# Fitting a helical minibinder to an archaeal DUF86 protein

A binding site that mixes hydrocarbon with charge poses two problems at once: nonpolar side chains must be covered closely, while charged ones must keep their water or find a partner. The target here, an archaeal DUF86 domain-containing protein, presented such a surface, with leucines and isoleucines lying among lysine, arginine and glutamate on neighbouring helices.

Target sequence, possibly one domain of the protein: MNDEIASKLEHLREYVTILKGYQHHQIEELQTDHTLKGAIERYLEVALECTIDIGEMIISREKLKRPESYQEVFLILGEQGILPKNFAILNSRL

Starting minibinder, 91 residues: ESLEEEEEEALEEAEEGGEVAQEMAEEGFDPKDILQLAIYVVMNLIIVFLIYLSISSGLSESEVRKKLKKALKKNKKGKEFLKKYKKKLKQ

Structure prediction before any mutation:
Amino acid sequence: MNDEIASKLEHLREYVTILKGYQHHQIEELQTDHTLKGAIERYLEVALECTIDIGEMIISREKLKRPESYQEVFLILGEQGILPKNFAILNSRL
Amino acid sequence: ESLEEEEEEALEEAEEGGEVAQEMAEEGFDPKDILQLAIYVVMNLIIVFLIYLSISSGLSESEVRKKLKKALKKNKKGKEFLKKYKKKLKQ
Repeated sequence: MNDEIASKLEHLREYVTILKGYQHHQIEELQTDHTLKGAIERYLEVALECTIDIGEMIISREKLKRPESYQEVFLILGEQGILPKNFAILNSRL
Repeated sequence: ESLEEEEEEALEEAEEGGEVAQEMAEEGFDPKDILQLAIYVVMNLIIVFLIYLSISSGLSESEVRKKLKKALKKNKKGKEFLKKYKKKLKQ
């Protein structure tokens, strides 16, 4: 499990590195470049998917209820005390 | 503090959080604790995205800062968690 988690974290760290390449000196391009906007949105989505994948691995190991949606992953972890309930609610609203 | 400074700080925290989370996975730490850092990373990326939205869509600065304050308040626990595990990994 930690080997799979390490693999997901490698991808997450790659996405952070890419997003750092778009730092504040590129903000004017963000306002006018719709392709760049789409890339930023996509990298945020795949970063969230990495955390969901790790959450699903924990749910499976703990033999908890199988989630039927990504939002349910965070709710189950919050109900079990693994995540703060405030954090699970914030993510379900995003 | 300018939105550009907040963006830079959020990206730096995301990078550091991912690095610590990776080291925790390699050292065999509890996946639940690793997940807390992964979530901290994503929360910082959400902050970056909120700043981006204010720039591209023309949202008022006050609306952006309201959302940022809410996100930053919820991110405080993750920042404390990061500091804790940075210490443990250096020990």

The structures and binding effects below came from prediction rather than measurement, and are at best informed estimates. Each variant was made from, and compared with, the current lead, initially the starting design. All mutations were in the binder.

## 1. Glu15 and Ala21

E15S with A21Q was predicted to be strongly deleterious. In the binder's first helix, Glu15 had formed a salt bridge with target Lys20, and Ala21 had rested against target Leu9. The variant could not be placed reliably. Serine cannot replace that ion pair, and glutamine may have crowded the leucine.

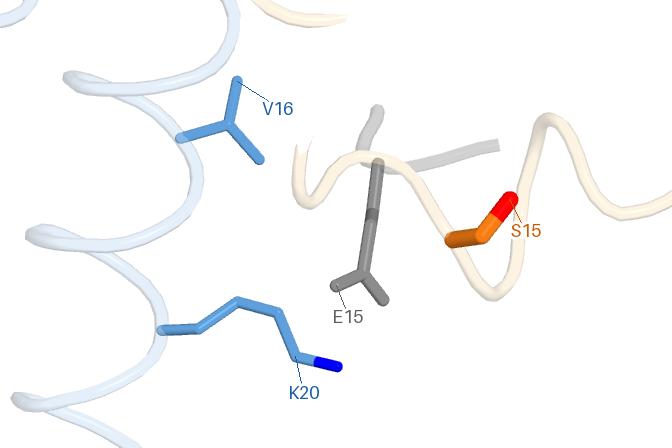
E15S near target Val16 and Lys20, overlaid on the earlier pose, with the old side chain gray, the new orange and target residues blue. Each close-up shows one of several predicted models, with close polar atoms joined by dashes; the description keeps to bonds found in a majority of the models.

## 2. Glu8, Ala38, Ile39 and Tyr52

Computed binding fell sharply with E8L, A38F, I39S and Y52D, and no dependable pose emerged. Binder Glu8 and Ala38 had only grazed the target, but Ile39 had covered target Leu83 and Phe87, and Tyr52 had met target Leu30, Lys37 and Ile40. Placing polar groups against these largely nonpolar patches, or a ring at 38, could have been responsible.

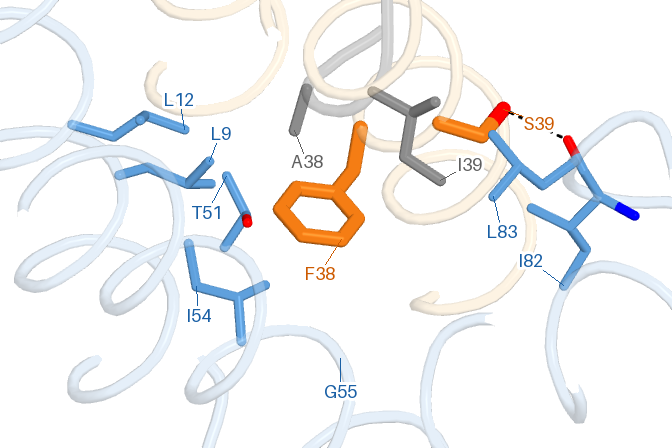
A38F and I39S among target Leu9, Leu12, Thr51, Ile54 and Leu83.

## 3. Gly18, Met43, Phe49 and Tyr52

The variant carrying G18V, M43Q, F49V and Y52A outperformed the starting design in silico and became the current lead. Binder Val18 packed against target Leu12 and Arg13, where glycine had offered almost nothing. On the second helix, Gln43 retained target Phe87, Val49 met target Ile40 and Leu44, and Ala52 gave up most of tyrosine's contacts, including a hydrogen bond to the target backbone. Filling a gap while trimming bulk may have improved the fit, though no mutation was tested alone.

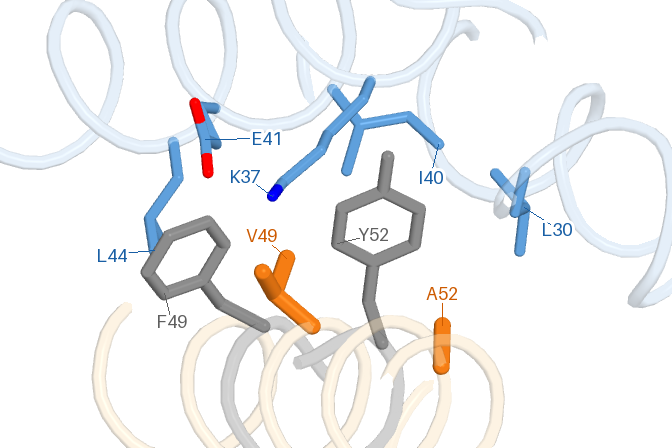
F49V and Y52A beside target Leu30, Lys37, Ile40, Glu41 and Leu44.

## 4. Glu7 and Gln43

E7Q with Q43L was expected to reduce affinity. Binder position 7 remained peripheral, and Leu43 touched target Phe87 as glutamine had, while binder Ile39 lost target Thr51. These small changes did not clearly explain the decline.

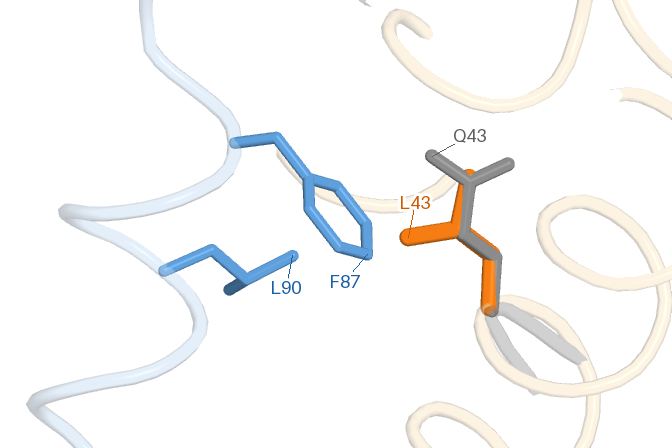
Q43L beside target Phe87 and Leu90.

## 5. Ala25 and Gln36

Computed binding went up with A25L and Q36M, and both entered the current lead. Binder Ala25 had reached only target Ala6, whereas leucine also covered Asn2, Ile5 and Leu9. Binder Met36 traded a hydrogen bond to the backbone of target Ile82 for packing on Leu83, Pro84 and Phe87. Both plausibly buried more nonpolar surface.

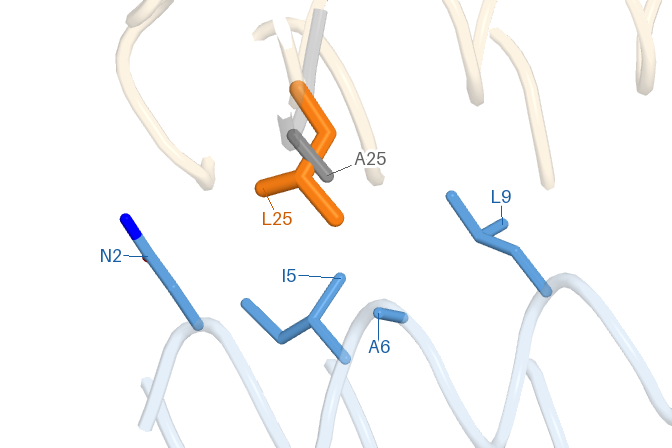
A25L against target Asn2, Ile5, Ala6 and Leu9.

## 6. Asp30 and Ser56

D30F and S56T together were predicted to be very harmful, leaving the binding pose uncertain. Asp30, in a binder loop, had paired with target Arg61, a salt bridge phenylalanine cannot make. Binder Ser56 had lain against target Leu30 and Gln31, where a branched threonine may have fitted poorly.

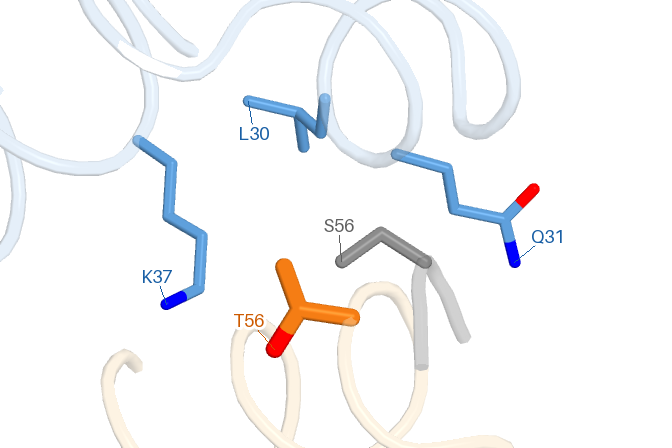
S56T near target Leu30, Gln31 and Lys37.

## 7. Met36 and Ala71

M36Q with A71Q was predicted to be neutral, and neither was kept. Binder Gln36 touched target Ile82 in place of methionine's three partners, while position 71, in the third helix, made no lasting contact. Since methionine could be reverted at little cost, Leu25 probably supplied most of variant 5's gain.

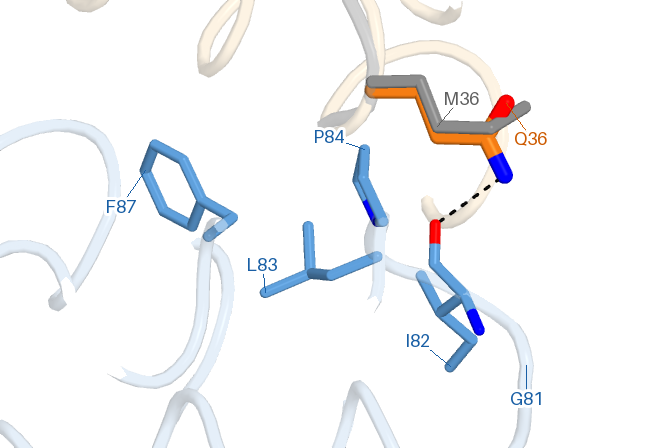
M36Q beside target Ile82, Leu83, Pro84 and Phe87.

## 8. Glu15 and Leu25

With E15I and L25Y, the design underperformed the current lead in silico. Binder Tyr25 kept all of leucine's partners and added a hydrogen bond to the backbone of target Asn2. Binder Ile15 retained target Val16 but lost Lys20. The broken salt bridge was a plausible cause, although the larger ring might also have carried a cost.

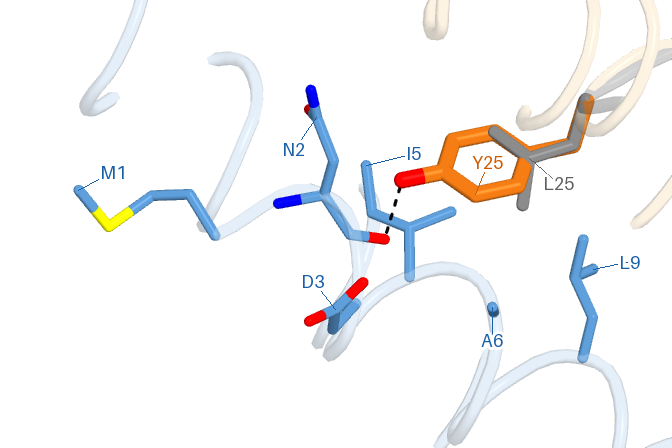
L25Y against target Asn2, Ile5, Ala6 and Leu9.

## 9. Ala38, Val49, Ser56 and Lys74

The combination A38Y, V49F, S56N and K74Q was predicted to be deleterious. Binder Tyr38 reached well beyond alanine's partner, target Thr51, to residues including Leu9, Leu12 and Ile54. Binder Phe49 added target Glu41, Asn56 hydrogen-bonded to the backbone of target Gln31, and Gln74 switched from target Leu90 to Phe87. However, binder Ile34 and Leu35 lost contacts, suggesting that the tyrosine propped the helices apart.

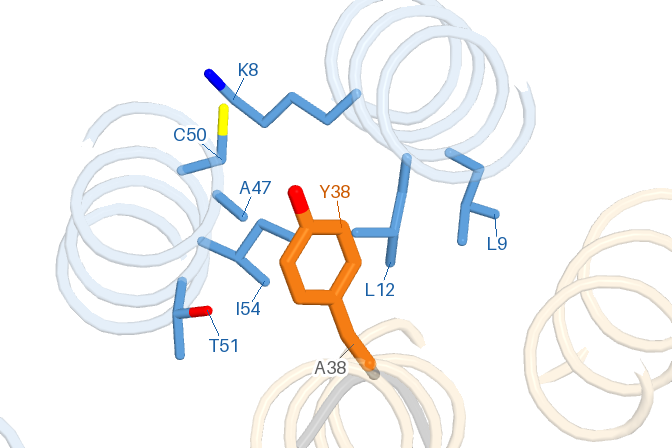
A38Y among target Lys8, Leu9, Leu12, Cys50, Thr51 and Ile54.

## 10. Val41 and Val42

V41W with V42L was expected to reduce affinity severely, and no credible complex was obtained. Midway along the binder's second helix, Val41 had met target Leu12, and Val42 had met target Ala47, Leu48 and Thr51. Both replacements were hydrophobic, so excess volume was the likelier problem.

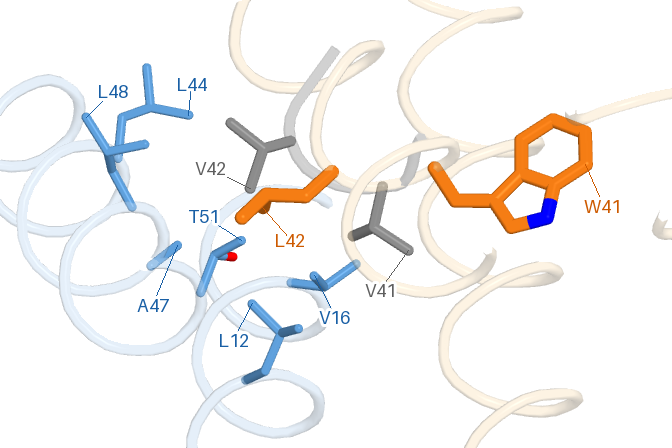
V41W and V42L near target Leu12, Ala47, Leu48 and Thr51.

## 11. Glu15, Gln22, Leu35 and Ala52

E15Q, Q22G, L35A and A52Y sent computed binding steeply down. Binder Leu35 had spanned target Thr51, Ile54, Gly55, Ile58 and Leu83, of which alanine kept only Ile58. Binder Gln15 lost the salt bridge to target Lys20, and Gly22 lost hydrogen bonds to target Glu10 and Arg13. Binder Tyr52 added packing around target Ile40 and Leu44, but the pose shifted, perhaps because several anchors had gone together.

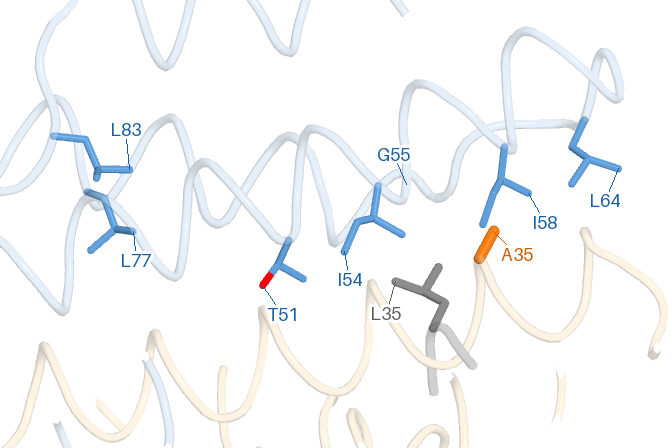
L35A facing target Thr51, Ile54, Gly55, Ile58 and Leu83.

## 12. Ala21 and Ala38

A21P with A38F underperformed badly in silico and yielded no trustworthy pose. These binder alanines had sat against target Leu9 and Thr51, respectively. Proline lacks the amide hydrogen that a helix needs, and phenylalanine may have overfilled a shallow space, consistent with the earlier aromatic residues at 38.

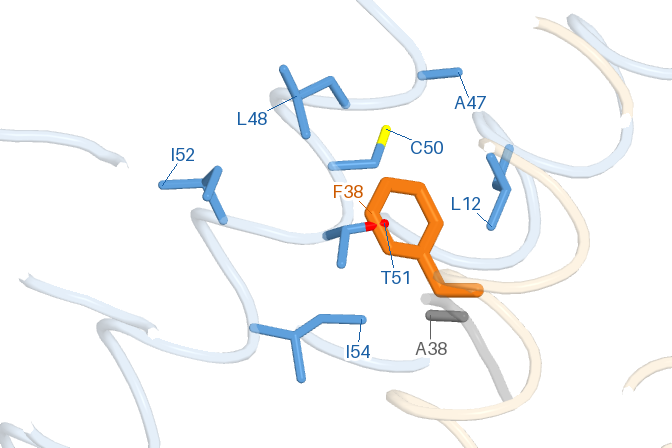
A38F overlaid on the earlier pose, near target Leu12, Ala47, Thr51 and Ile54.

## 13. Leu53 and Lys77

L53R with K77M was predicted to be beneficial and became the current lead. Binder Leu53 had lain against two charged target residues, Lys37 and Glu41, and arginine now formed a salt bridge with the glutamate. Binder Met77 packed on target Phe87, which lysine had scarcely reached. Each substitution appeared to match its surroundings better, and binder Glu19 also gained a salt bridge to target Arg13.

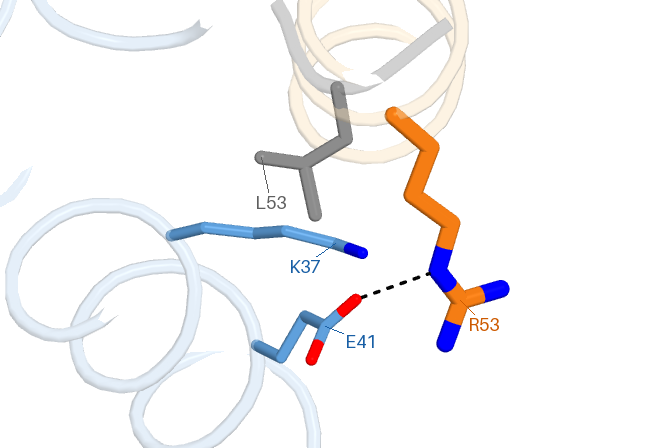
L53R beside target Lys37 and Glu41.

## 14. Glu4 and Met77

Computed binding declined with E4R and M77H. Binder Arg4 only brushed target Gln23 and His24, where glutamate had made no stable contact. Binder His77 lost methionine's contact with target Phe87, as did nearby binder Phe81. Uncovering that ring may have accounted for the drop.

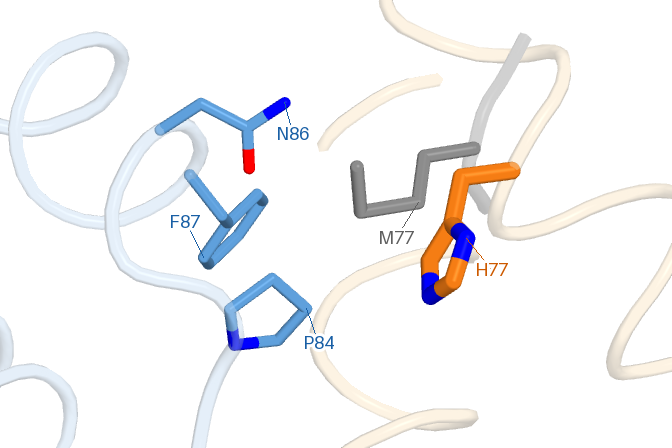
M77H near target Pro84, Asn86 and Phe87.

## 15. Val18, Gln22, Ile34 and Met36

V18W, Q22W, I34Y and M36D were together predicted to be highly deleterious. Both tryptophans packed along the target's first helix, but binder position 22 lost its hydrogen bond to target Arg13, and Tyr34 barely reached isoleucine's partner, target Leu9. Binder Asp36 kept only target Phe87. The pose moved and the bridge from binder Glu19 to target Arg13 broke, suggesting crowding by the new rings.

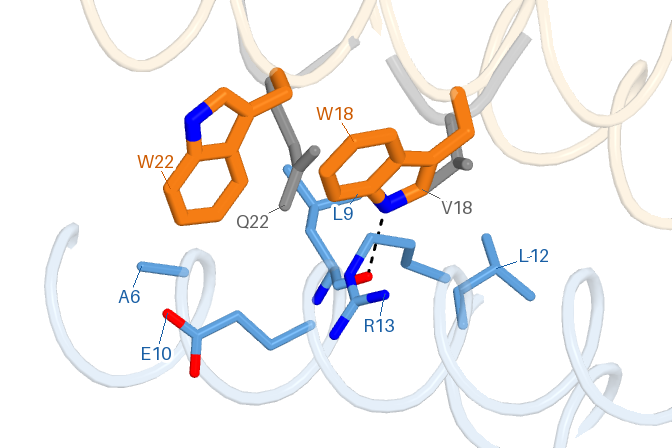
V18W and Q22W along target Ala6, Leu9, Glu10, Leu12 and Arg13.

## 16. Ile39 and Val42

I39L and V42Y were expected to lower affinity greatly. Binder Leu39 preserved isoleucine's contacts with target Thr51, Phe74, Phe87 and Asn91, while Tyr42 added target Leu44 to valine's partners. Yet binder Leu25, Leu35 and Ala38 each lost a contact. As in variant 10, enlarging position 42 may have disturbed the surrounding fit.

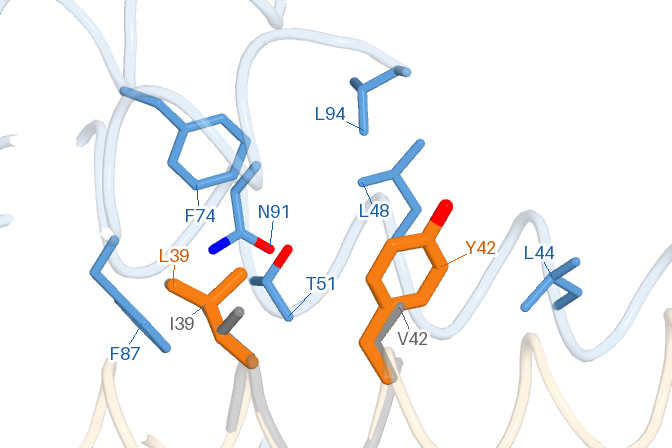
I39L and V42Y among target Leu44, Leu48, Thr51, Phe74, Phe87 and Asn91.

## 17. Leu11 and Val41

L11Y with V41P caused a large fall in computed binding. Binder Tyr11 retained target Leu19, Lys20 and Gln23 and added a hydrogen bond to the Leu19 backbone. Binder Pro41 lost target Leu12, and the pose shifted. Distortion of the central helix by proline was a likely explanation.

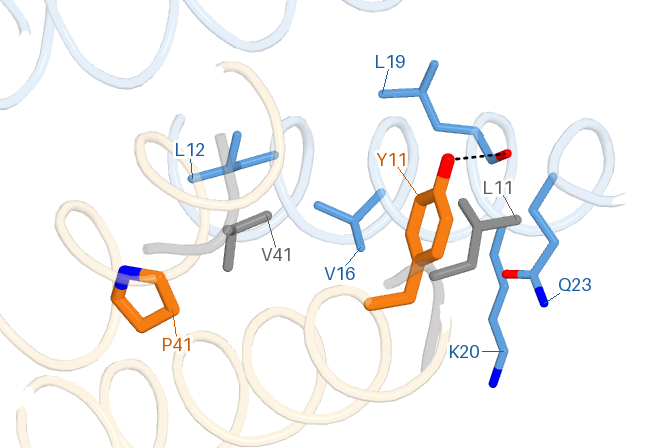
L11Y and V41P near target Leu12, Val16, Leu19, Lys20 and Gln23.

## 18. Leu45 and Ile46

The pair L45I and I46P was predicted to be harmful. Binder Ile45 kept target Leu19 but exchanged Val16 for Leu44, and Pro46 kept target Leu44 but lost Leu94. Reduced packing and a strained helix could both have contributed.

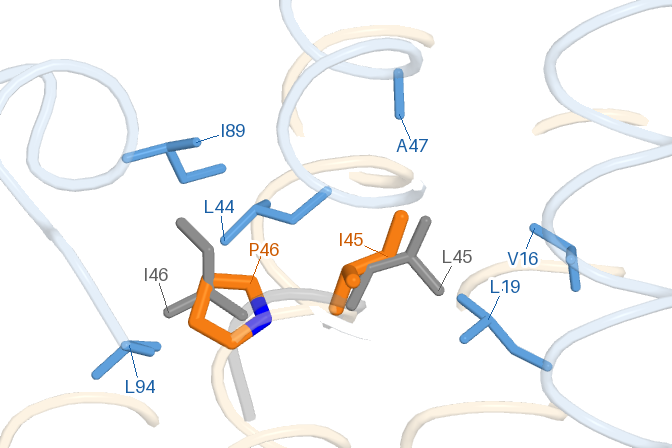
L45I and I46P near target Val16, Leu19, Leu44 and Leu94.

## 19. Met36 and Met77

M36L with M77Q was predicted to be harmless but offered no gain, and was not retained. Binder Leu36 kept target Leu83 and Phe87 while releasing Pro84, and Gln77 still packed on Phe87. Methionine thus seemed dispensable at both positions, which indirectly pointed to Arg53 as a source of variant 13's gain.

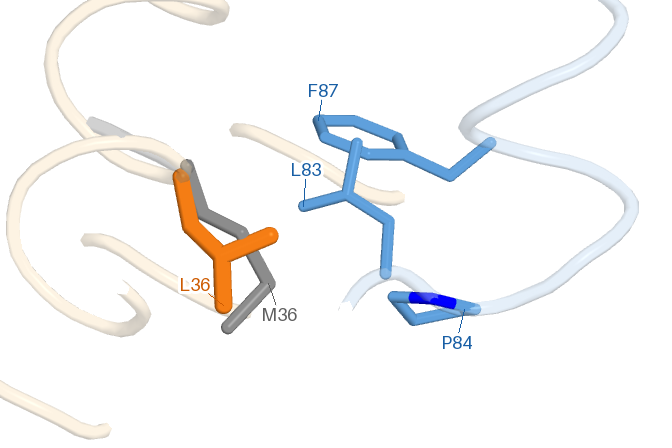
M36L beside target Leu83, Pro84 and Phe87.

## What the site favored

Variant 13 was the best design overall, carrying G18V, A25L, Q36M, M43Q, F49V, Y52A, L53R and K77M. It far outperformed the starting design in silico, with a confidently predicted interface.

Final sequence: ESLEEEEEEALEEAEEGVEVAQEMLEEGFDPKDILMLAIYVVQNLIIVVLIARSISSGLSESEVRKKLKKALKKNKMGKEFLKKYKKKLKQ

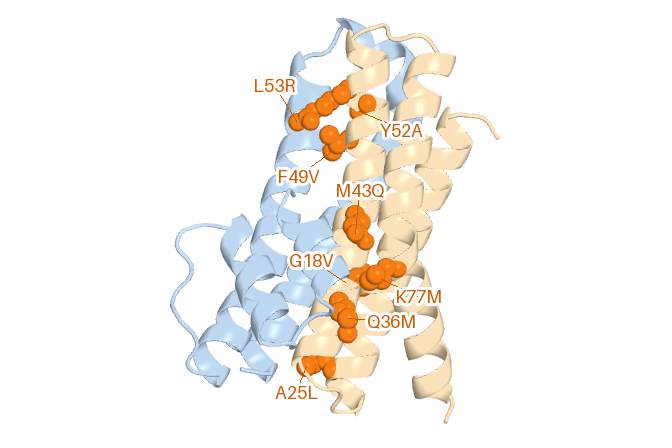
The final complex, with the target pale blue, the binder pale orange and side chains that differ from the start as orange spheres.

Because mutations came in groups, preferences at single positions remain inferences. The predictions favored an aliphatic core on the binder's second helix: Leu35, Ile39, Leu45 and Ile46, with small Ala38, Val41 and Val42 between them, facing target residues such as Leu12, Leu44, Leu48, Thr51 and Ile54. On the binder's first helix, they favored Val18 against target Leu12, a small Ala21, and Leu25 over target Ile5 and Leu9.

Around this core, they favored complementary charges, pairing binder Glu15, Glu19, Asp30 and Arg53 with target Lys20, Arg13, Arg61 and Glu41, respectively. Binder Gln22 and Gln43 supplied hydrogen bonds to target Arg13 and Asn91. Binder positions 36 and 77 accepted several uncharged, flexible side chains near target Phe87.

The predictions disfavored aromatic rings at binder position 38, enlargement at 41 and 42, truncation of Leu35, loss of the charge at 15, and proline within the contacting helices. Above all, they favored side chains sized to the available space, since bulky residues often gained contacts while their neighbours lost them.